# GidA helical domain: heavy and light chain contacts

The antibody settled on a strongly basic patch of the target, built from two helical stretches and the loops beside them. Lysines and arginines dominate it, tyrosines give it flat aromatic faces, and small nonpolar side chains line the ground between. One loop adds an acidic residue. A binder here has to deal with positive charge and greasy surface at the same time.

The target is the bacterial tRNA uridine 5-carboxymethylaminomethyl modification enzyme GidA, possibly only one domain of it. The binder is an antibody Fv, with one heavy and one light variable domain. Nothing below was measured: the structures, and every verdict on binding, came from a structure prediction model's own judgement of the interface. Residues are numbered sequentially along each chain as shown, not by an antibody scheme.

Target sequence: MVENQIKYEGYIKRQLEEIEKYRRNEDTALPSDMDYDSIKALSSEVIQKLSDHRPETIGQASRLQGVTPASISILLVYLKTYKR

Starting binder: VH: QVQLPESGPRLVKPSETLSLTCSVSGESISKKNYRWTWIRQHPGKGLEWIGNIQASGSTNYSPSLKTRLTISIDTSKNQFYLRLNSATAADTAVYYCARRGALIPPNSSEGSDEDVWGQGTTVTVSS VL: DIVMTQSPLSLPVTPGEPASISCRSSQSLVDADGINFLDWYLQKPGQSPQLLIYLASNRFSGVPDRFSGSGSGTYFTLKISRVEAEDVGVYYCMQQFQSPLTFGQGTKVEIK

Predicted complex (target, then binder):
């Protein structure tokens, strides 16, 4: 009983954290000249989609079919180190 | 392989300008939007970041050096440069150039080769 | 400026034994998405610095798995599970959370 309630509460907390992450980053800009081929962590399918569509924001990228949440997390880390 | 030899005068007189060149070989300096970086290491001391430049010409300078510092880039020569005006003995150091790209955790076991350093050049500021 | 403080500053080691170096920052290096902007470098005698660990815990290309990084916020640790003779040199932590980028004072690792 308590163990199931704790697991459920942990799941809800993680979902709320993901929602906030998307809100913070939806309008985060993607440079128009980004070299997606150099991002080794991305699959070739994701690289092709991003290179072909050239989304302007993380929000736009997240809505492309085949671009997974893992791919978005990789892009966010890249952008944070790219600008520093 | 990319190499970043530093070059320039090894002895600089006080009040004169310290000038160094980083020659990038093995790839075009404008291939990606790297941060082309100068770092120095004082005798018996640690490392100090000086500043960087991107192929666009955009610069970021250490505030402690900013008033004396110019970093420039010449993509046609595949080089970037350090100028530090009004040199003093405190500017005596080993100077490194480095290529710093974005660093991303890989999905595979392979890391990134975005962090590359030159061998360093010693510059002494003395009369 | 973010001040980076390493401990210890000198670390004599015996080959085959573990080693641990800590790094503290004067302010947090973690962003809202949980990314820690802390890197570790090794400068072997007579060489330029080489990157070991980036973003607190990721091994750079070619770095042996005996090196590991951990920590978050203001406290970080570099560990060498079994020290080898080639691991001697000066270890630096560096923050890239904000300009200016700053380094710790260095930890000199040498064979006893």
């Amino acid at each position: 009983m308590v163990e199931n309630q704790i697991k459920y509460e942990g799941y809800i907390k993680r979902q709320l954290e993901e929602i906030e992450k998307y809100r913070r980053n939806e309008d985060t800009a993607l440079p128009s000249d980004m070299d997606y081929d150099s991002i080794k962590a991305l699959s070739s399918e994701v690289i092709q989609k991003l290179s072909d569509h050239r989304p302007e924001t993380i929000g736009q990228a997240s809505r492309l079919q085949g671009v997974t949440p893992a791919s978005i997390s990789i892009l966010l880390v890249y952008l944070k180190t790219y600008k520093r | 392989q990319v190499q970043l030899p530093e070059s320039g005068p090894r002895l600089v007189k006080p009040s004169e300008t310290l000038s160094l060149t980083c020659s990038v070989s093995g790839e075009s300096i404008s291939k990606k939007n790297y941060r082309w970086t100068w770092i120095r290491q004082h005798p018996g001391k640690g490392l100090e970041w000086i500043g960087n430049i991107q192929a666009s010409g955009s610069t970021n300078y250490s505030p402690s050096l900013k008033t004396r510092l110019t970093i420039s880039i010449d993509t046609s020569k595949n080089q970037f440069y350090l100028r530090l005006n009004s040199a003093t003995a405190a500017d005596t150091a080993v100077y490194y150039c480095a290529r710093r790209g974005a660093l991303i955790p890989p999905n595979s076991s392979e890391g990134s080769d975005e962090d590359v350093w030159g061998q360093g050049t010693t510059v002494t500021v003395s009369s | 400026d973010i001040v980076m403080t390493q401990s210890p500053l000198s670390l004599p080691v015996t080959p085959g034994e573990p080693a641990s170096i800590s790094c503290r920052s004067s302010q947090s290096l973690v962003d809202a998405d949980g990314i820690n902007f802390l890197d570790w470098y090794l400068q072997k005698p007579g060489q330029s610095p080489q990157l070991l660990i980036y973003l607190a815990s990721n091994r750079f290309s070619g770095v042996p798995d005996r090196f590991s990084g951990s920590g978050s916020g203001t406290y970080f640790t570099l560990k060498i599970s079994r020290v080898e003779a080639e691991d001697v040199g000066v270890y630096y932590c560096m923050q890239q959370f904000q300009s200016p980028l700053t380094f710790g004072q260095g930890t000199k690792v040498e064979i006893k």

The starting binder had no pose the model could place with confidence, so its contacts could not be read. It served as the first reference.

## Light CDR-L1, heavy CDR-H3 and the outer loops

The first step made the light D31L mutation in CDR-L1. All told, the D31L variant was predicted to bind the target more weakly, and the reference stayed as it was. Neither version had a trustworthy pose, so no contact explains the result. Leucine removed a negative charge from a binder facing a basic surface, which may have been the cost.

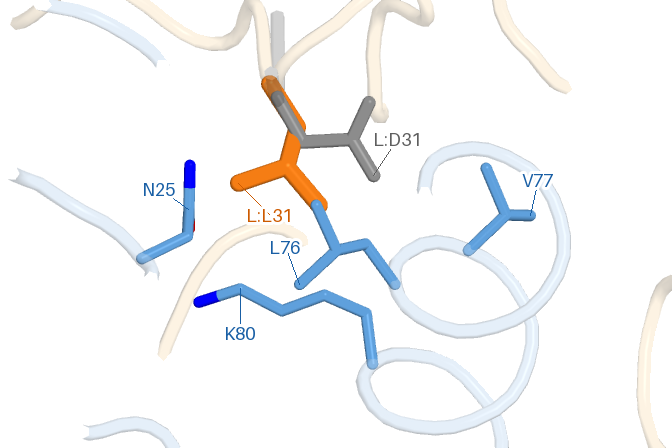
Light D31L, with the old binder laid onto the new pose (old side chain gray, new one orange, target residues N25, L76, V77 and K80 blue). In every panel, a dashed line is a polar contact in that particular model; a bond that most other predictions lack is treated as absent in the text.

The next step was heavy N107D, in the long CDR-H3 loop. The affinity conferred by N107D was predicted to equal that of the reference, which was kept. Asparagine and aspartate are similar in size, and the mutation mainly added a negative charge to a loop already rich in acidic residues. With no dependable pose before or after, the contacts could not show why this made no difference.

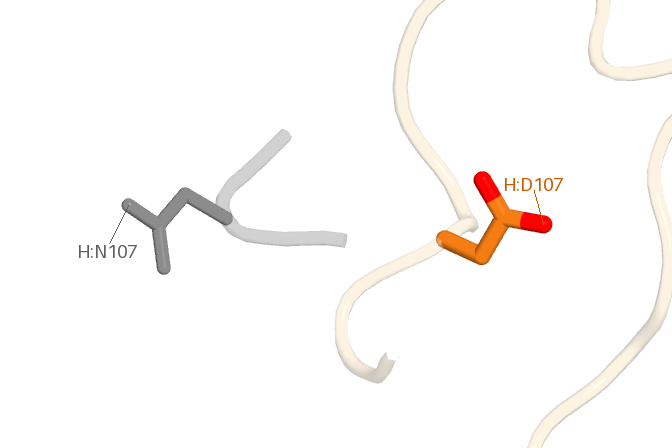
Heavy N107D, with the old binder laid onto the new pose and no target residue close enough to be drawn.

Two mutations then came together: heavy Q54L in CDR-H2 and light Q96D in CDR-L3. Entry type: variant. Change: heavy Q54L/light Q96D. Predicted verdict: destabilizing for binding. The reference did not change. One mutation swapped a polar side chain for a nonpolar one, and the other introduced a charge. The pose remained uncertain throughout, so the loss could not be assigned to either mutation or traced to a contact.

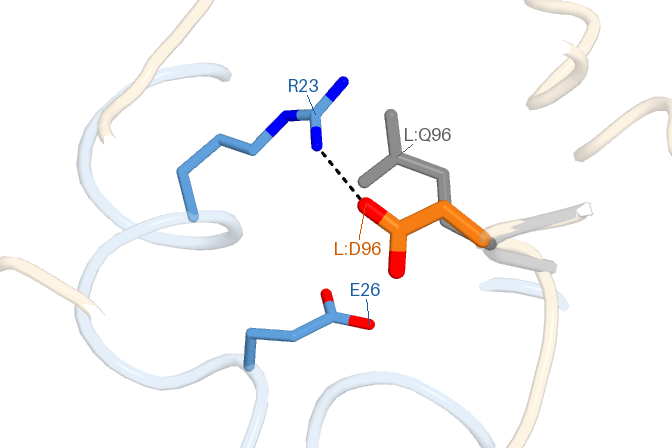
Light Q96D, with the old binder laid onto the new pose and target residues R23 and E26 drawn.

## The heavy CDR-H3 tip

The following step was heavy A102P, near the start of the exposed part of CDR-H3. All told, the A102P variant was predicted to bind the target more strongly, and it became the new reference. It also brought the first pose the model held with confidence. In that pose P102 lay against the target's Y78, T81 and Y82. Proline offers more nonpolar surface than alanine and is more rigid, which plausibly suits a site with two tyrosines.

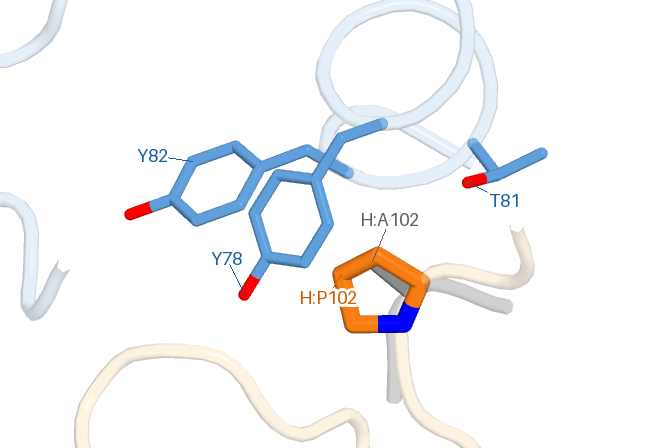
Heavy A102P, with target residues Y78, T81 and Y82 drawn.

Two positions along the same loop came heavy I104T. The affinity conferred by I104T was predicted to exceed that of the reference, and the mutation was carried forward. I104 had touched the target's A41, V77 and Y78, whereas T104 touched I74 and Y78. Elsewhere, heavy N33 lost a side-chain hydrogen bond to the backbone of D35 and its contact with Y78. The list of contacts therefore grew no longer, and it does not explain the gain. What can be said is that a smaller, more polar side chain was favored here over isoleucine.

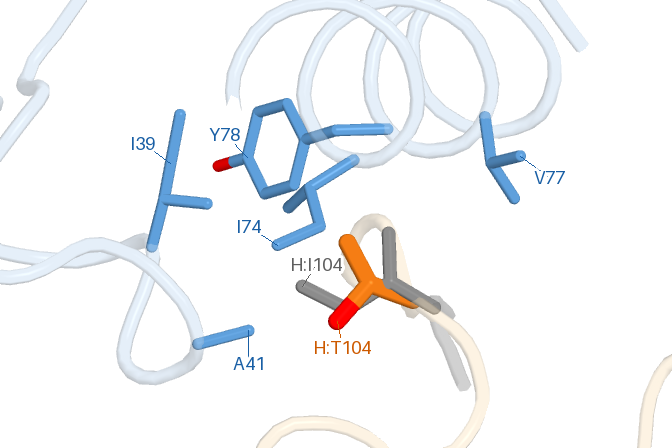
Heavy I104T, with target residues I39, A41, I74, V77 and Y78 drawn.

## Heavy CDR-H1 and the D33 loop

Heavy K32A came next, in CDR-H1. Entry type: variant. Change: heavy K32A. Predicted verdict: neutral for binding. The reference was kept. K32 had made no lasting contact with the target, while the smaller A32 touched the target's D33. The side chain of heavy N33 regained its hydrogen bond to the backbone of D35, and heavy N107 lost its contact with A41. These small gains and losses may have offset one another.

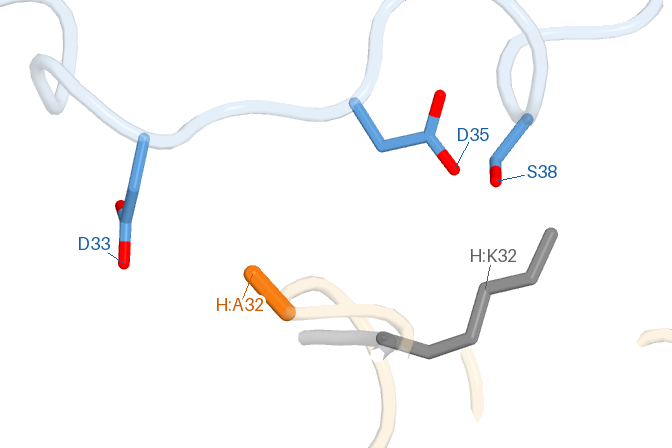
Heavy K32A, with target residues D33, D35 and S38 drawn.

## Light CDR-L1 at the basic end of the helix

The next step joined two CDR-L1 mutations, light D31G and light F37Y. All told, the D31G/F37Y variant was predicted to bind the target far more weakly, and the reference stayed. In the reference, D31 formed a salt bridge with the target's K80, and F37 lay against K80 and R84. The variant lost its confident pose, so neither new side chain could be placed. Glycine cannot replace the charge of D31, which is a likely part of the loss, but the two mutations were not separated.

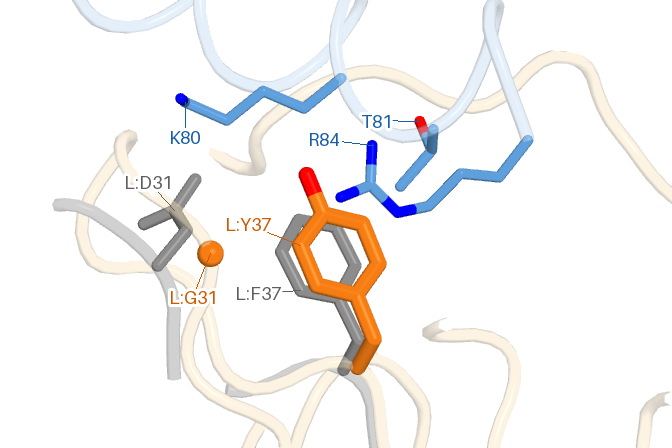
Light D31G/F37Y, with the variant laid onto the earlier design's pose and target residues K80, T81 and R84 drawn.

Light F37G then tested position 37 alone. The affinity conferred by F37G was predicted to trail that of the reference, which was kept. Glycine has no side chain to cover K80 and R84, and both contacts disappeared. The pose also shifted. Heavy N33 lost its contact with Y82, and heavy R35 lost its contact with R84 and a side-chain hydrogen bond to the backbone of K83. In return, the backbone of heavy G101 bonded to R84 and heavy L103 reached T81, but heavy R100 came close to R84, positive against positive. The missing aromatic ring is the simplest explanation for the weaker prediction.

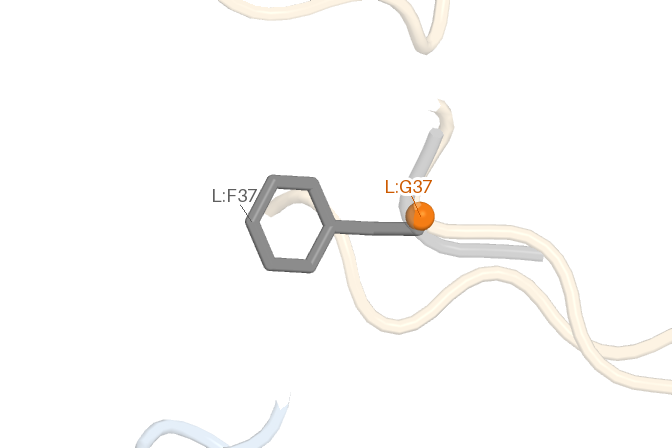
Light F37G, with the old binder laid onto the new pose and no target residue close enough to be drawn.

## Further along heavy CDR-H3

Position 107 was revisited with heavy N107V. Entry type: variant. Change: heavy N107V. Predicted verdict: neutral for binding. The reference was unchanged. N107 had touched the target's A41, and V107 kept no lasting contact. The side chain of heavy N33 gained a hydrogen bond to the backbone of D35, which may have made up for it. As with N107D, this position appeared tolerant.

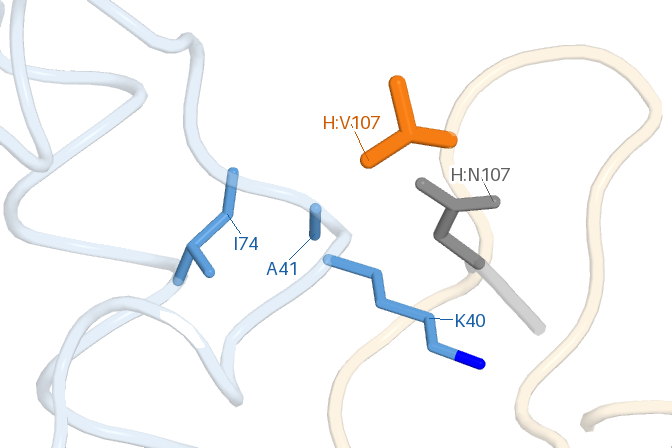
Heavy N107V, with target residues K40, A41 and I74 drawn.

The next step paired heavy P102F with heavy S109P. All told, the P102F/S109P variant was predicted to bind the target more weakly, and the reference was kept. F102 still touched Y78 and Y82 but no longer T81. Nearby, the side chain of heavy R35 exchanged its hydrogen bonds to the backbones of Y82 and K83 for one to the backbone of T81. Heavy N33 lost its contact with Y82 and formed a backbone hydrogen bond to S38, while the side chain of heavy Q54 bonded to the backbone of Y82. Position 109 touched nothing before or after. The bulk of phenylalanine may have forced this rearrangement.

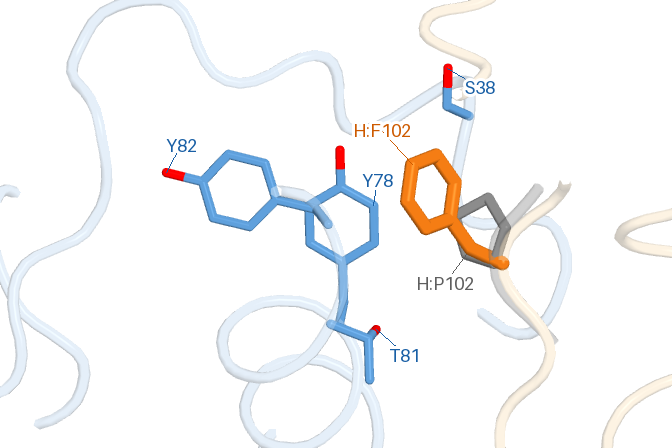
Heavy P102F, with the old binder laid onto the new pose and target residues S38, Y78, T81 and Y82 drawn.

Heavy P102F then returned with a different partner, heavy S109D. The affinity conferred by P102F/S109D was again predicted to trail that of the reference, which did not change. This time F102 kept all three of proline's neighbors, Y78, T81 and Y82, so losing T81 cannot be the whole story. The same exchange of R35 hydrogen bonds and the same changes at N33 appeared, and heavy K32 came near the target's K40, a like-charged pair. D109 made no contact. The shared mutation, P102F, is the likelier source of both losses, though it was never tried alone.

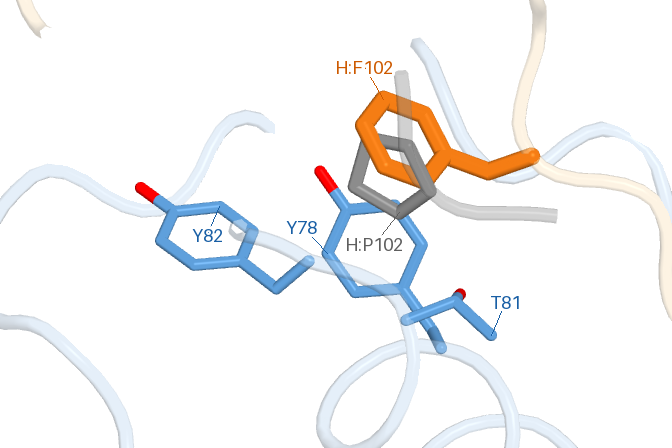
Heavy P102F, with target residues Y78, T81 and Y82 drawn.

The following step combined heavy P102M with light D33W in CDR-L1. Entry type: variant. Change: heavy P102M/light D33W. Predicted verdict: strongly destabilizing for binding. The reference was kept. Light D33 had been a busy residue, with salt bridges to the target's R24 and K80, a hydrogen bond to N25, and contact with K21 and K80. Tryptophan cannot supply that negative charge, which probably hurt. But P102 was also replaced and the confident pose was lost, so the damage cannot be divided between them.

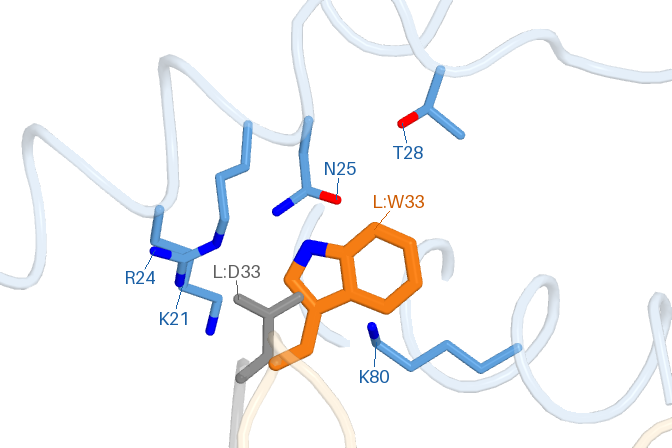
Light D33W, with the variant laid onto the earlier design's pose and target residues K21, R24, N25, T28 and K80 drawn.

## Light CDR-L3

Light F97E followed, in CDR-L3. All told, the F97E variant was predicted to bind the target more strongly, and it became the new reference. The backbone of F97 had already made a hydrogen bond to the target's R84, and E97 kept it. The new side chain added a salt bridge with the same arginine. An acidic group facing a basic one is a natural reason for the predicted gain.

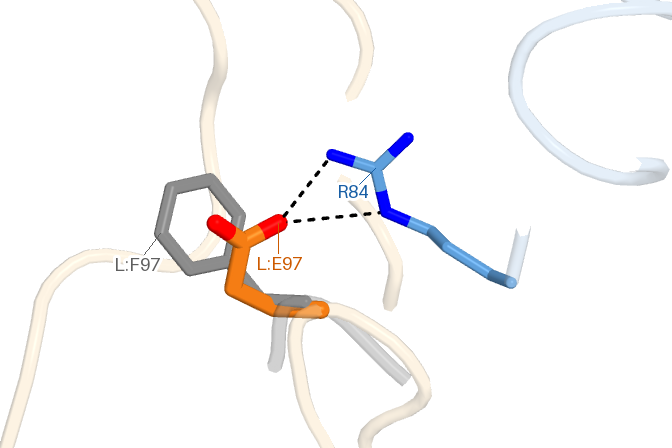
Light F97E, with target residue R84 drawn.

## Heavy CDR-H1 and CDR-H3 together

Next came heavy N33Q in CDR-H1 with heavy P105L in CDR-H3. The affinity conferred by N33Q/P105L was predicted to exceed that of the reference, and both mutations were carried forward. Q33 kept the contact with the target's Y82 but lost N33's hydrogen bond to Y78. L105 stayed against V77, as P105 had. Around them, heavy L103 formed a backbone-to-backbone hydrogen bond with Y78, heavy T104 reached A41 and heavy P106 reached I74, while light D33 no longer touched K21. The closer fit of CDR-H3 may account for the gain, but the two mutations were never tested apart.

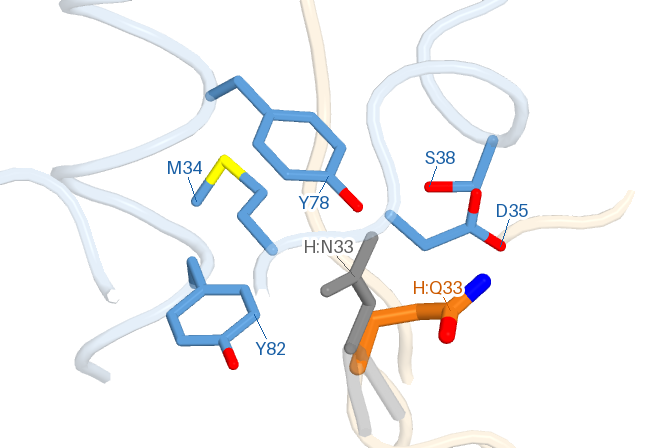
Heavy N33Q, with target residues M34, D35, S38, Y78 and Y82 drawn.

## Heavy CDR-H3 and light CDR-L2

Heavy L103M and light L55N, the latter in CDR-L2, were then tried together. Entry type: variant. Change: heavy L103M/light L55N. Predicted verdict: strongly destabilizing for binding. The reference stayed. L103 had held the target through its backbone, at Y78 and T81, and L55 had rested against T81. Neither replacement could be placed with confidence. Asparagine is a poorer nonpolar partner than leucine, which may have contributed, but the share of each mutation is unknown.

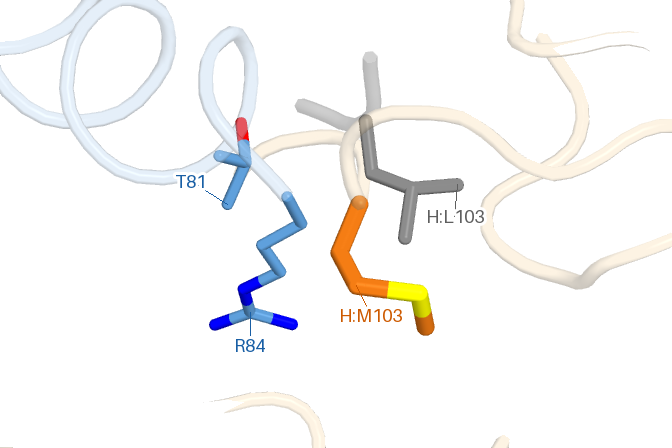
Heavy L103M, with target residues T81 and R84 drawn.

Heavy S108D came next, further along CDR-H3. All told, the S108D variant was predicted to bind the target no differently, and the reference was kept. S108 had touched the target's K40. D108 made no lasting contact, so its negative charge gained no salt bridge there. The side chain of heavy T104 gained a hydrogen bond to the backbone of I74 and light I35 reached V77, but L103 lost its backbone bond with Y78 and T104 its contact with A41. The exchange looked roughly even.

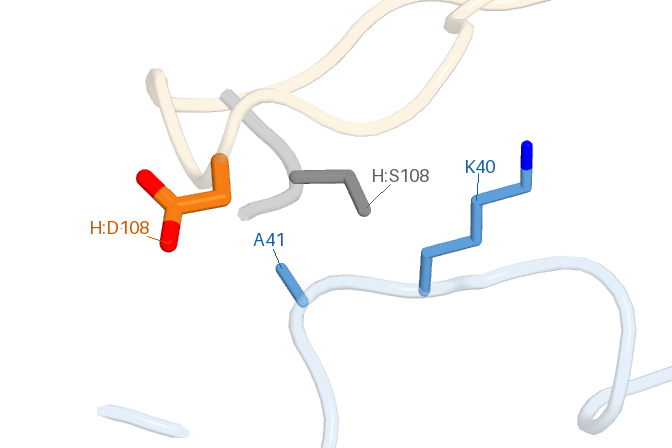
Heavy S108D, with target residues K40 and A41 drawn.

## Heavy CDR-H1, CDR-H3 and light position 37

A further step joined heavy Q33T and light F37W. The affinity conferred by Q33T/F37W was predicted to fall far behind that of the reference, which was kept. Q33 had touched the target's Y82, and F37 had covered K80 and R84. The confident pose was lost. Threonine is shorter than glutamine and tryptophan bulkier than phenylalanine, so either could have spoiled the fit.

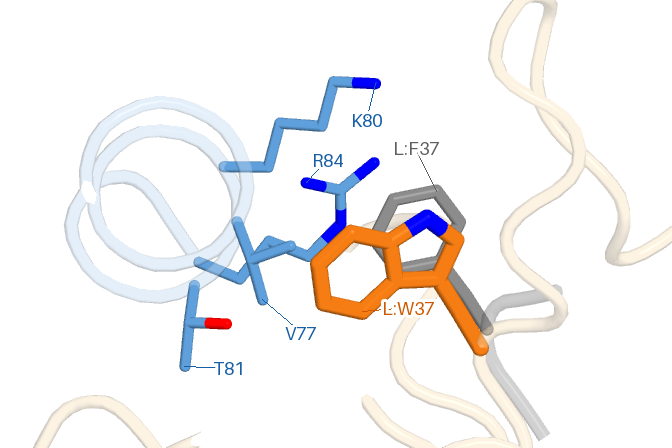
Light F37W, with target residues V77, K80, T81 and R84 drawn.

Another step paired heavy P102A with light F37Y. Entry type: variant. Change: heavy P102A/light F37Y. Predicted verdict: strongly destabilizing for binding. The reference was kept. P102A undid the earlier change to proline, giving up nonpolar surface beside Y78, T81 and Y82. F37Y added a hydroxyl to the ring resting on K80 and R84. The pose again became uncertain, and the two effects could not be told apart.

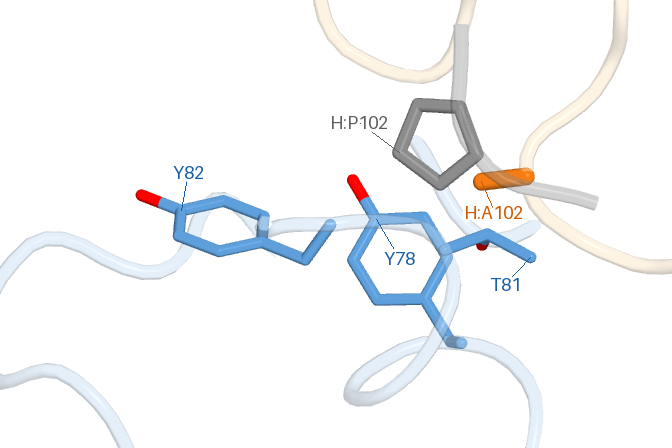
Heavy P102A, with target residues Y78, T81 and Y82 drawn.

## The best design and what this surface asks for

The best design was the reference set by the N33Q/P105L step. Relative to the start it carried heavy N33Q/A102P/I104T/P105L and light F97E, and it was predicted to bind far more strongly, with a confident pose.

Final binder: VH: QVQLPESGPRLVKPSETLSLTCSVSGESISKKQYRWTWIRQHPGKGLEWIGNIQASGSTNYSPSLKTRLTISIDTSKNQFYLRLNSATAADTAVYYCARRGPLTLPNSSEGSDEDVWGQGTTVTVSS VL: DIVMTQSPLSLPVTPGEPASISCRSSQSLVDADGINFLDWYLQKPGQSPQLLIYLASNRFSGVPDRFSGSGSGTYFTLKISRVEAEDVGVYYCMQQEQSPLTFGQGTKVEIK

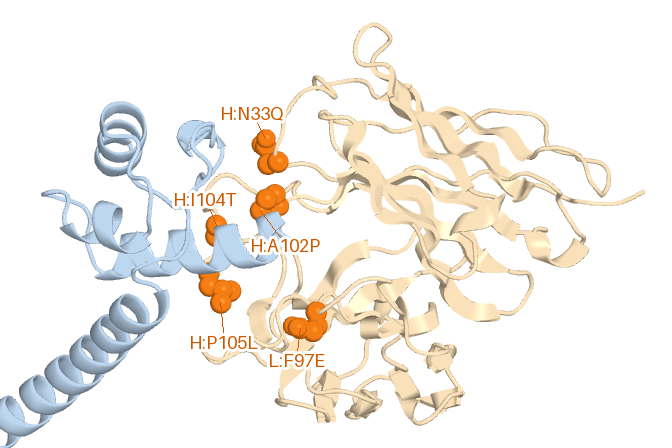
The whole final complex, with the target in pale blue, the binder in pale orange and the side chains that differ from the start as orange spheres.

The predictions favored negative charge on the light chain, facing the target's basic residues. D31 paired with K80, D33 with R24 and K80, and E97 with R84. The gain from E97 was seen in isolation. Removing the charge at D31 was unfavorable alone in the starting binder, where no pose could explain it, and again alongside F37Y. The case for D33 rests on its contacts and one paired step.

Light position 37 wanted an aromatic ring over K80 and R84. Glycine alone was predicted to weaken binding. Tyrosine and tryptophan appeared only in poor pairs, so phenylalanine is the safe choice rather than a proven optimum.

On the heavy chain, proline at 102 was the best choice seen beside Y78, T81 and Y82. Alanine was worse in the starting binder, and phenylalanine, methionine and a return to alanine all appeared in weaker combinations. Threonine was preferred to isoleucine at 104. Glutamine at 33 and leucine at 105 were favored as a pair. L103 and light L55 are best left alone, since changing both was costly, though either could be the cause.

Positions 107 and 108 tolerated the changes tried. So did K32, although in the final pose it formed a salt bridge with the target's D33, the acidic exception on this surface. The main things to avoid are losing acidic groups from the light chain, placing positive charge near the target's lysines and arginines, and disturbing the close nonpolar fit of CDR-H3.